# Nanobody substitutions at the interface with a Serratia pilin

The target is the type 4 pilus major pilin of Serratia marcescens.

Target sequence: MMEAFISGFENVSVDACPKFVSQAGASFFKIVVGSREVKNTEANQDLDMATLANACISNDDGYGGRPITVYFYDK

Starting nanobody (both chains are numbered sequentially): QVQLQESGGGLVQAGGSLRLSCAASGRTSHIETMAWFRQTPGKEREFVAAIDSDGGKELYADSVKGRLTISRGNAKNTVSLQMNVLKPDDTAVYYCAALERKKNNTLLYWGQGTQVTVSS

Predicted complex (target, then binder):
């Protein structure tokens, strides 16, 4: 079984989400924003800005900048 | 399928304004996000702005904050991009995008683009 190290970051604002993910996530093989996978190099899914923007805006269940949880996966 | 039609592009002097519109037609009930991107020759498409299905949340690229405003239009499945204080660097083809969630993936639909040219 392959283990992954998971770094979770809570309270990421909608406005900060795309920049945080694109800058901090470069070295990780997989990134999940809320419930949406936005990067997975094992599935040949590179980080795509359209997918990221959608994940950042759509995973906020509340109004007014409800925090987003971002997960970074490393081998 | 979803079809997207942009309108409102053109030539404008720096400091001027334009309003872009995009209408989605076809099977639009599962679109959760509409967005604007832009592209200059030789570069990848650059995110500009996104708006959720209710119009309650908006997201902007840092380079356009305070100058560009995305909004839902009056007509169903329509978005607009109000572009103020335009700079020559805003010159690009502007693409409307619609994003539909399917399982763990996002389906992405693109319009054909509308040219915005900002002269000095």
């Amino acid at each position: 079984m392959m283990e992954a190290f998971i770094s979770g970051f809570e309270n990421v604002s909608v406005d900060a989400c795309p920049k945080f993910v694109s800058q901090a996530g470069a070295s990780f093989f997989k990134i999940v924003v809320g419930s949406r996978e936005v990067k997975n190099t094992e599935a040949n899914q590179d980080l795509d800005m359209a997918t990221l923007a959608n994940a950042c805006i759509s995973n906020d269940d509340g109004y007014g900048g409800r925090p987003i949880t971002v997960y970074f996966y490393d081998k | 399928q979803v079809q997207l039609q942009e309108s409102g592009g053109g030539l404008v002097q720096a400091g001027g304004s334009l309003r872009l519109s995009c209408a989605a037609s076809g099977r639009t009930s599962h679109i959760e996000t509409m967005a604007w991107f832009r592209q200059t020759p030789g570069k990848e498409r650059e995110f500009v702005a996104a708006i959720d299905s209710d119009g309650g949340k908006e997201l902007y690229a840092d380079s356009v904050k305070g100058r560009l405003t995305i909004s839902r239009g009056n007509a169903k499945n329509t978005v607009s991009l109000q572009m103020n204080v335009l700079k020559p660097d805003d010159t690009a083809v502007y693409y409307c995008a619609a994003l539909e969630r399917k399982k763990n993936n996002t389906l992405l639909y693109w319009g054909q683009g509308t040219q915005v040219t900002v002269s000095s």

All structures and binding outcomes here come from computation, not from experiment.

## The CDR loops and the helix around target N54

The nanobody variant A50→T/L108→V is predicted to be detrimental relative to the starting design, our baseline. In CDR2, binder A50 only grazes target I57, while L108 in CDR3 rests on target A50. A shorter valine may not reach as far, but the variant has no reliable pose to show this.

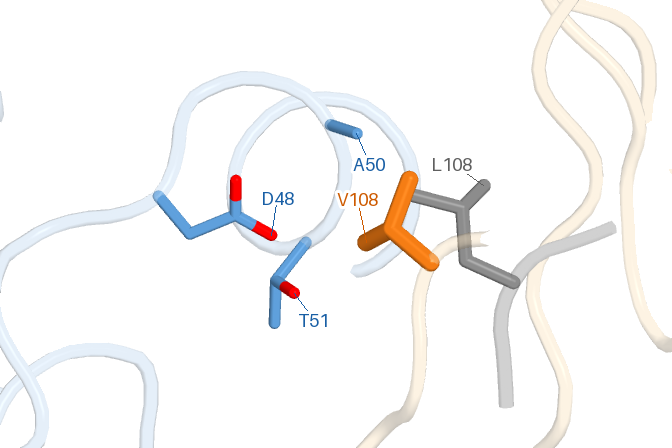
L108→V near target D48, A50 and T51, with the old side chain gray, the new one orange and target residues blue. The close-ups each come from a single predicted structure, whose polar contacts are dashed; the text follows the consensus of the predictions, so the two can differ.

Our calculations indicate that D52→W/K57→E/R101→W disfavors complex formation. In the baseline, D52 and K57 of CDR2 lie against target I57, and R101 of CDR3 meets the like-charged target R36. The variant removes that repulsion but adds two bulky rings and reverses a charge. Its placement is too uncertain to assign blame.

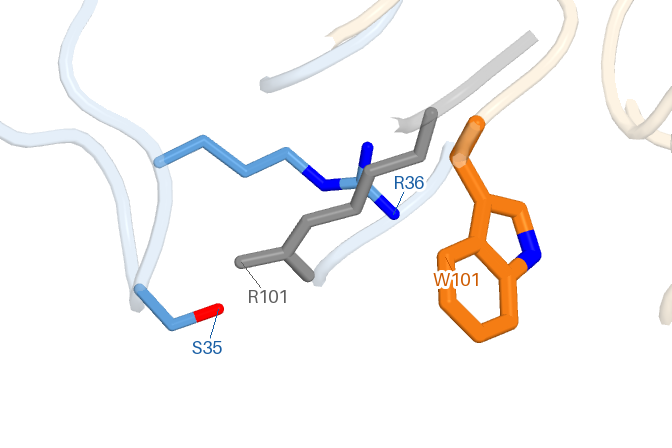
R101→W near target S35 and R36, overlaid on the baseline pose.

Set against the baseline, E32→L/T33→V/D52→H is expected to bind more weakly. In CDR1, E32 forms a salt bridge with target R36, and T33 hydrogen-bonds to target N54. Leucine and valine side chains can do neither, a plausible cost, although the model cannot dock this variant convincingly.

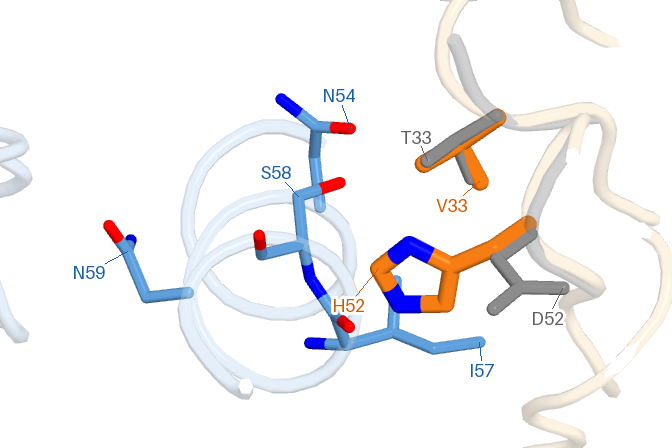
T33→V/D52→H near target N54, I57 and S58, overlaid on the baseline pose.

L59→F/R101→G/N104→S seems, in the model, to hurt binding. L59 of CDR2 nestles among target V14, D15, P18 and A53, where a ring may not fit. Glycine gives up the side chain facing target R36, while N104 in CDR3 only brushes target E37. No dependable pose emerges.

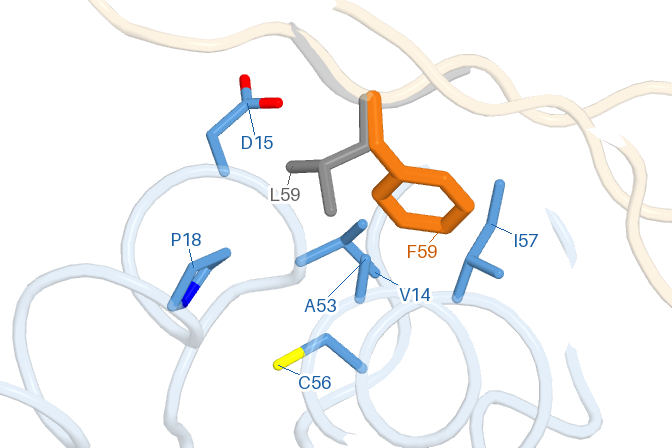
L59→F near target V14, D15, P18 and A53, overlaid on the baseline pose.

Predicted engagement of the target wanes with T33→E/D52→L/L59→I. The variant brings a long, charged side chain to the T33 contact with target N54 and I57, and reshapes two CDR2 contacts. Its binding mode is unresolved, so these effects cannot be separated.

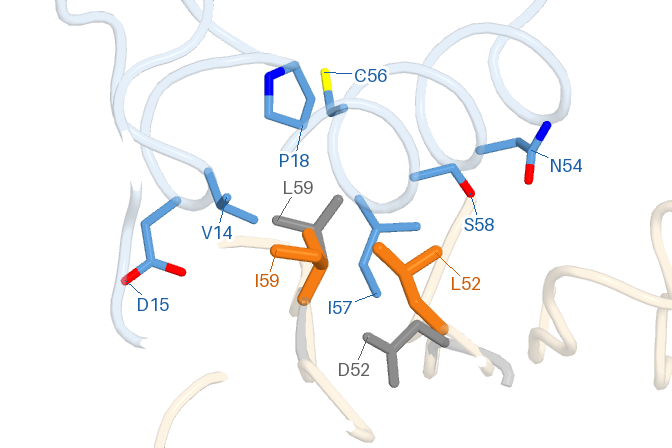
L59→I/D52→L near target V14, P18 and I57, overlaid on the baseline pose.

Judged against the baseline, T33→Y/G56→V confers diminished predicted binding. G56 in CDR2 has no lasting target contact, though glycine may help the loop turn. Tyrosine could crowd the space that T33 occupies beside target N54 and I57, but there is no trustworthy pose to check.

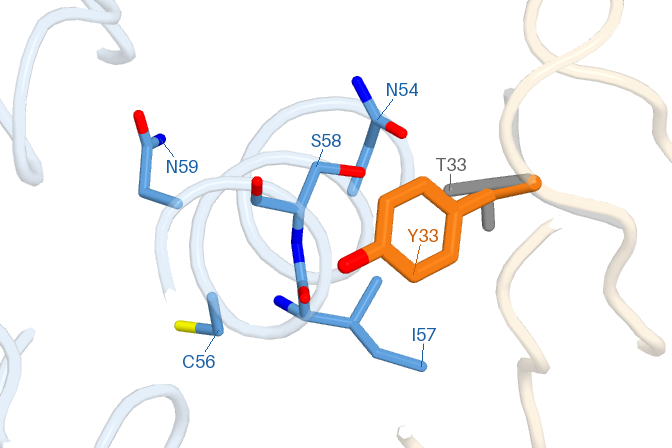
T33→Y near target N54 and I57, overlaid on the baseline pose.

## CDR3 and CDR2, from target R36 to target I57

The computed verdict on L99→K/L108→F is unfavorable. Both CDR3 leucines touch target A50, and L99 also meets target N54. A charge and a large ring may sit poorly against this helix, though the model finds no firm placement.

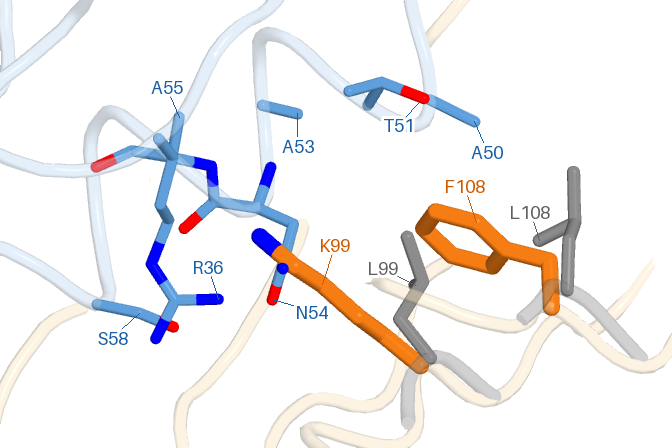
L99→K/L108→F near target A50, T51 and N54, overlaid on the baseline pose.

Our calculations indicate that K57→R/R101→Y/L108→N favors complex formation. Binder R57 stays against target I57 and adds a hydrogen bond to its backbone. Y101 lies on target R36 without the former charge repulsion, a pairing that suits an aromatic ring. N108 only skims target D48 and A50, while T106 in CDR3 gains contact with target T51. The credit cannot be divided, and all three substitutions enter the baseline.

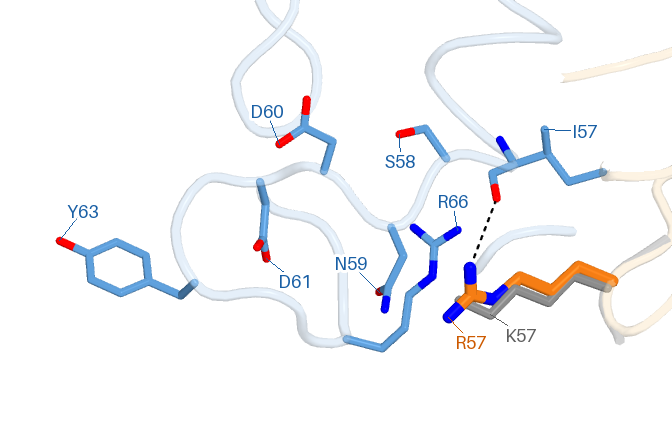
K57→R near target I57, S58 and D60.

Compared with this new baseline, L99→I/Y101→L/T106→E should bind far more weakly, according to the model. It removes the ring on target R36 and alters two residues facing the target helix at A50, T51 and N54. Without a credible pose, the cause stays open.

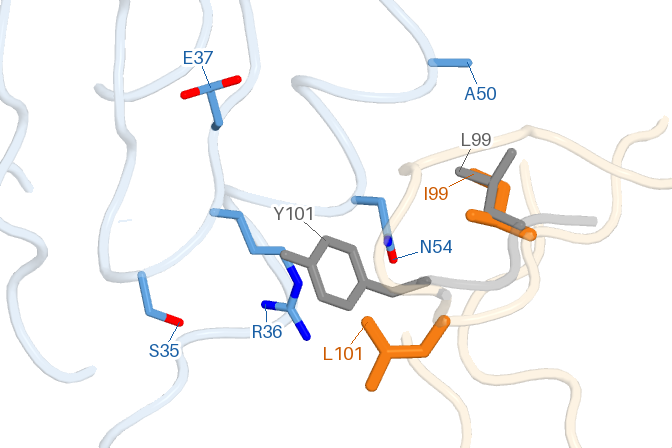
Y101→L/L99→I near target R36, A50 and N54.

L59→I/L99→Y is predicted to hurt binding badly. Isoleucine branches closer to the backbone than leucine and may fit less well by target V14 and P18, while tyrosine adds bulk by target A50 and N54. Neither idea can be checked, because the complex is poorly defined.

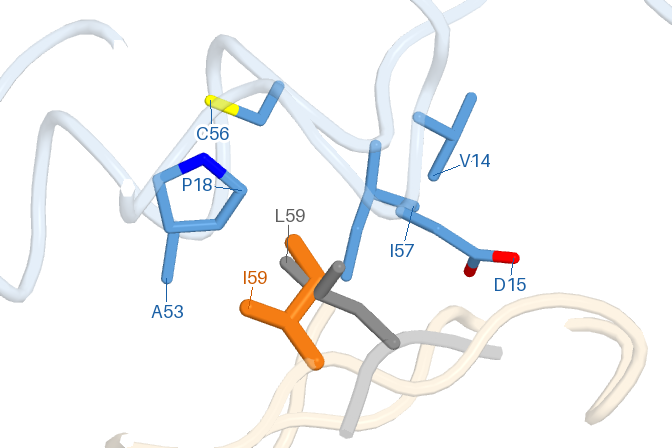
L59→I near target V14, D15, P18 and A53.

Modelled engagement intensifies with D52→N/T106→D. N52 keeps the contact with target I57 and sheds a charge. D106 adds a hydrogen bond to target T51, despite lying near the like-charged target D48. Elsewhere, Y101 bonds to the backbone of target E37, and framework W110 settles on target A50. These gains may outweigh the repulsion, and both substitutions are carried forward.

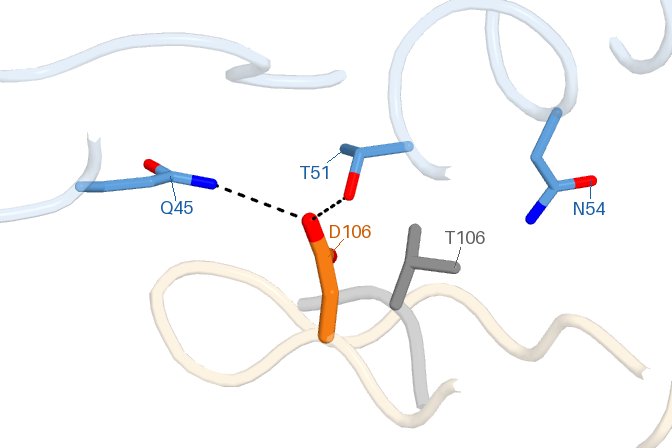
T106→D near target Q45, T51 and N54.

## Contacts around target R36, T51 and N54

Relative to the updated baseline, E32→L/E58→D confers greatly diminished predicted binding. Binder L32 touches target S58 but forfeits the salt bridge to target R36 and a hydrogen bond to target N54. The hydrogen bonds from Y101 and D106 disappear too. Position 58 in CDR2 scarcely meets the target with either side chain, so losing E32 is the likelier cause.

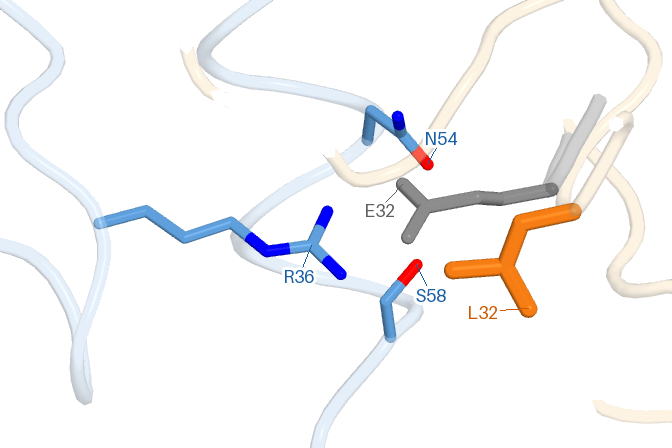
E32→L near target R36, N54 and S58.

L99→Q/D106→Q is computed to be strongly detrimental. Q99 retains target N54 but leaves target A50, and Q106 touches target T51 without hydrogen-bonding to it. E32 and Y101 also lose their hydrogen bonds, to target N54 and E37 respectively. New packing elsewhere and relief of the repulsion with target D48 apparently do not compensate.

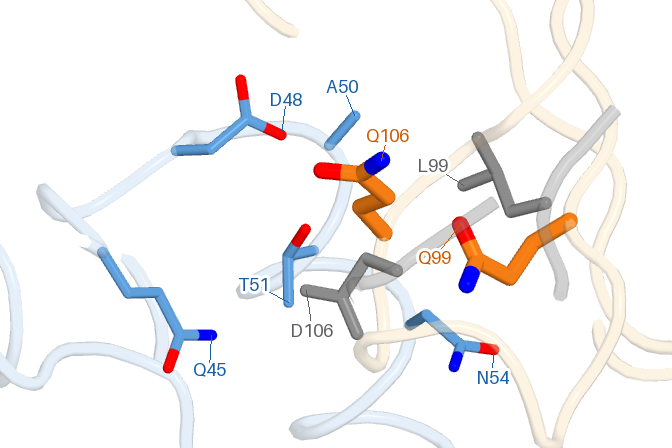
D106→Q/L99→Q near target A50, T51 and N54.

Our calculations indicate that L59→P/N104→D/D106→F strongly disfavors complex formation. Proline replaces the leucine lodged by target V14 and P18 and constrains the backbone. Phenylalanine cannot hydrogen-bond to target T51, and D104 adds a charge near target E37. Any of these could matter, as the variant has no settled pose.

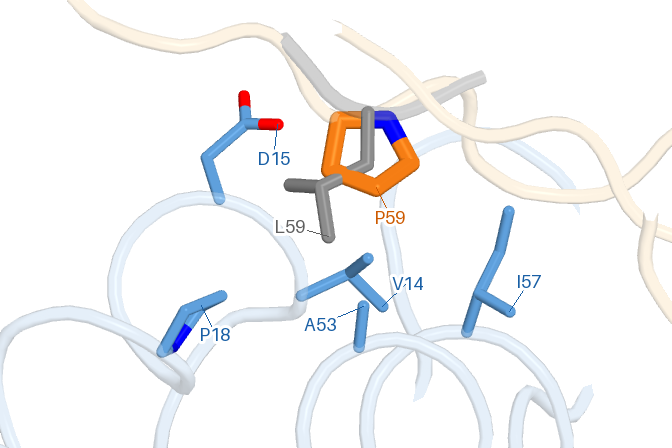
L59→P near target V14, P18 and A53, overlaid on the baseline pose.

Next to the baseline, T33→S/G55→S is expected to bind more tightly. S33 keeps the hydrogen bond to target N54 but eases off target I57, which binder L59 now touches and S55 in CDR2 grazes. The smaller residue may let the loops settle closer, although the contacts explain the gain only partly. Both serines join the baseline.

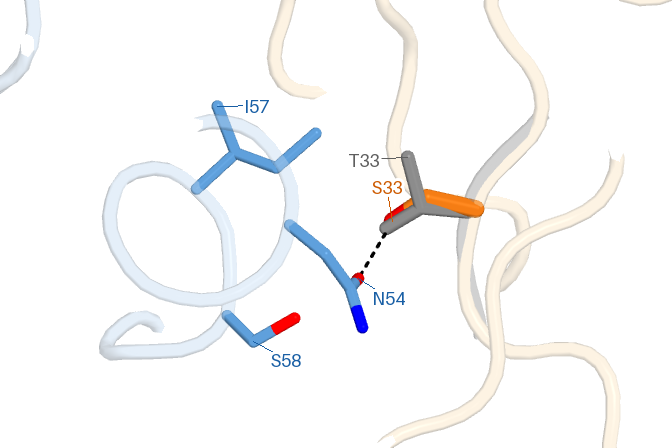
T33→S near target N54, I57 and S58.

## The binder loops around target I57 and A50

N52→W/L99→H/D106→N/L107→I appears, in the model, to harm binding severely. In the current baseline, N52 hydrogen-bonds to target S58 and D106 to target Q45 and T51, while L107 in CDR3 makes no regular contact. Tryptophan may be too large beside target I57 and S58, but no reliable pose distinguishes the substitutions.

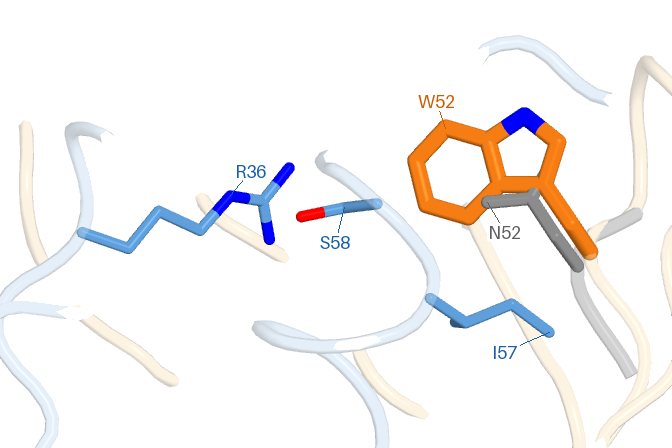
N52→W near target R36, I57 and S58.

Predicted engagement grows with D54→K/R57→I/L99→H/N105→K. H99 trades target A50 for T51 and adds a hydrogen bond to target N54, while N108 moves onto target A50. Binder I57 offers a nonpolar surface to target V14 and I57. D106 loses both its bond to target T51 and its repulsion with target D48, and neither new lysine holds a target contact. All four substitutions are kept. L99→H also appears in the previous variant, so its partners evidently matter.

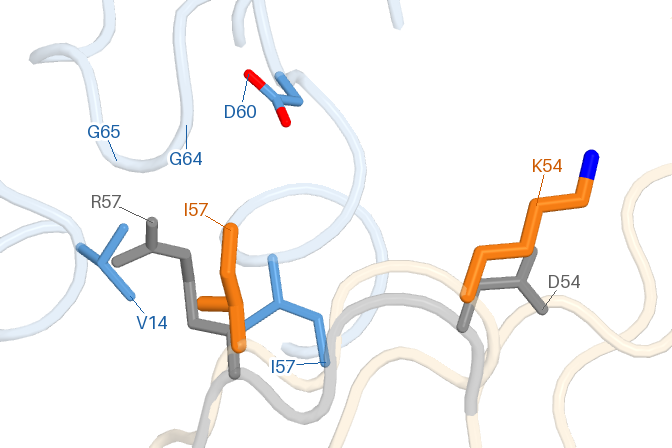
R57→I/D54→K near target V14, I57 and D60.

Measured against that baseline in the model, S33→M/N108→L confers much weaker binding. M33 spreads over target A53, N54 and I57 but loses the hydrogen bond to target N54. L108 keeps target A50 but gives up the bonds that N108 now makes to target D48 and T51. The salt bridge from framework K65 to target D15 also goes, as does some packing by binder I57 and H99. Nonpolar contact seems a poor exchange for these polar interactions.

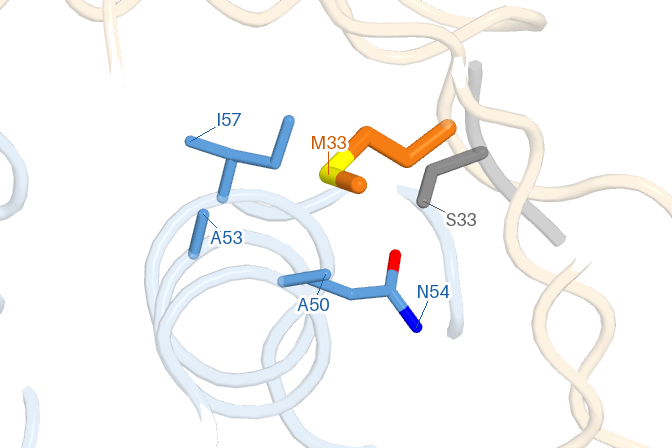
S33→M near target A53, N54 and I57.

The computed verdict on N52→L/S55→R is strongly unfavorable. N52 hydrogen-bonds to target S58 and the backbone of target I57, which a leucine side chain cannot do. Arginine adds bulk and charge where S55 only skirts target I57. The variant's pose is too uncertain to say which matters more.

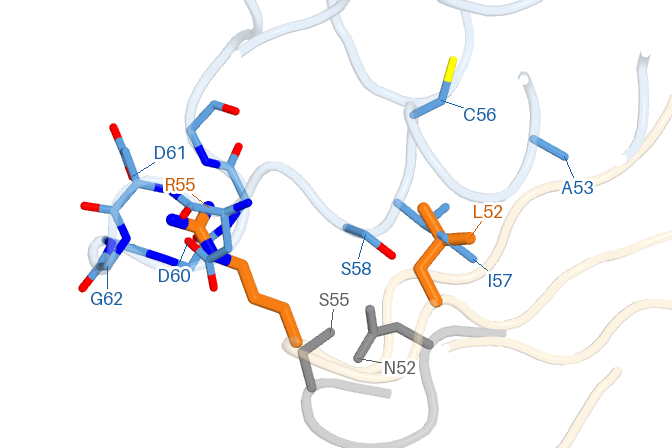
N52→L/S55→R near target I57, S58 and D60, overlaid on the baseline pose.

## The whole interface

The best design carries T33→S/D52→N/D54→K/G55→S/K57→I/L99→H/R101→Y/N105→K/T106→D/L108→N. It has a confidently modelled interface and is predicted to bind far better than the start.

Final nanobody: QVQLQESGGGLVQAGGSLRLSCAASGRTSHIESMAWFRQTPGKEREFVAAINSKSGIELYADSVKGRLTISRGNAKNTVSLQMNVLKPDDTAVYYCAAHEYKKNKDLNYWGQGTQVTVSS

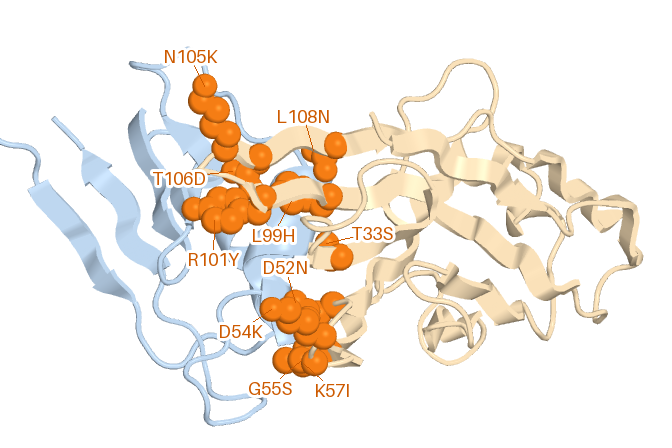
The final complex, with the target pale blue, the binder pale orange and side chains that differ from the start as orange spheres.

The predictions favor a binder that surrounds target N54 with hydrogen-bonding partners: an acidic E32 that also pairs with target R36, a small hydroxyl at position 33, and H99. They favor compact amides nearby, with N52 bonding to target I57 and S58, and N108 to target D48 and T51. D106 rests on target T51, and an uncharged aromatic, Y101, lies on target R36.

Nonpolar packing completes the modelled interface. Binder I57 and L59 cover target V14 and I57, with L59 reaching target P18 and A53. Framework F37, F47 and W110 cover target M49, A50 and A53, while framework D62 and K65 form salt bridges with target K19 and D15.

The predictions argue against removing the charge at binder position 32, placing large or purely nonpolar side chains at 33 or 52, and replacing L59. Because every variant combines substitutions, these preferences are inferences from the combinations tried.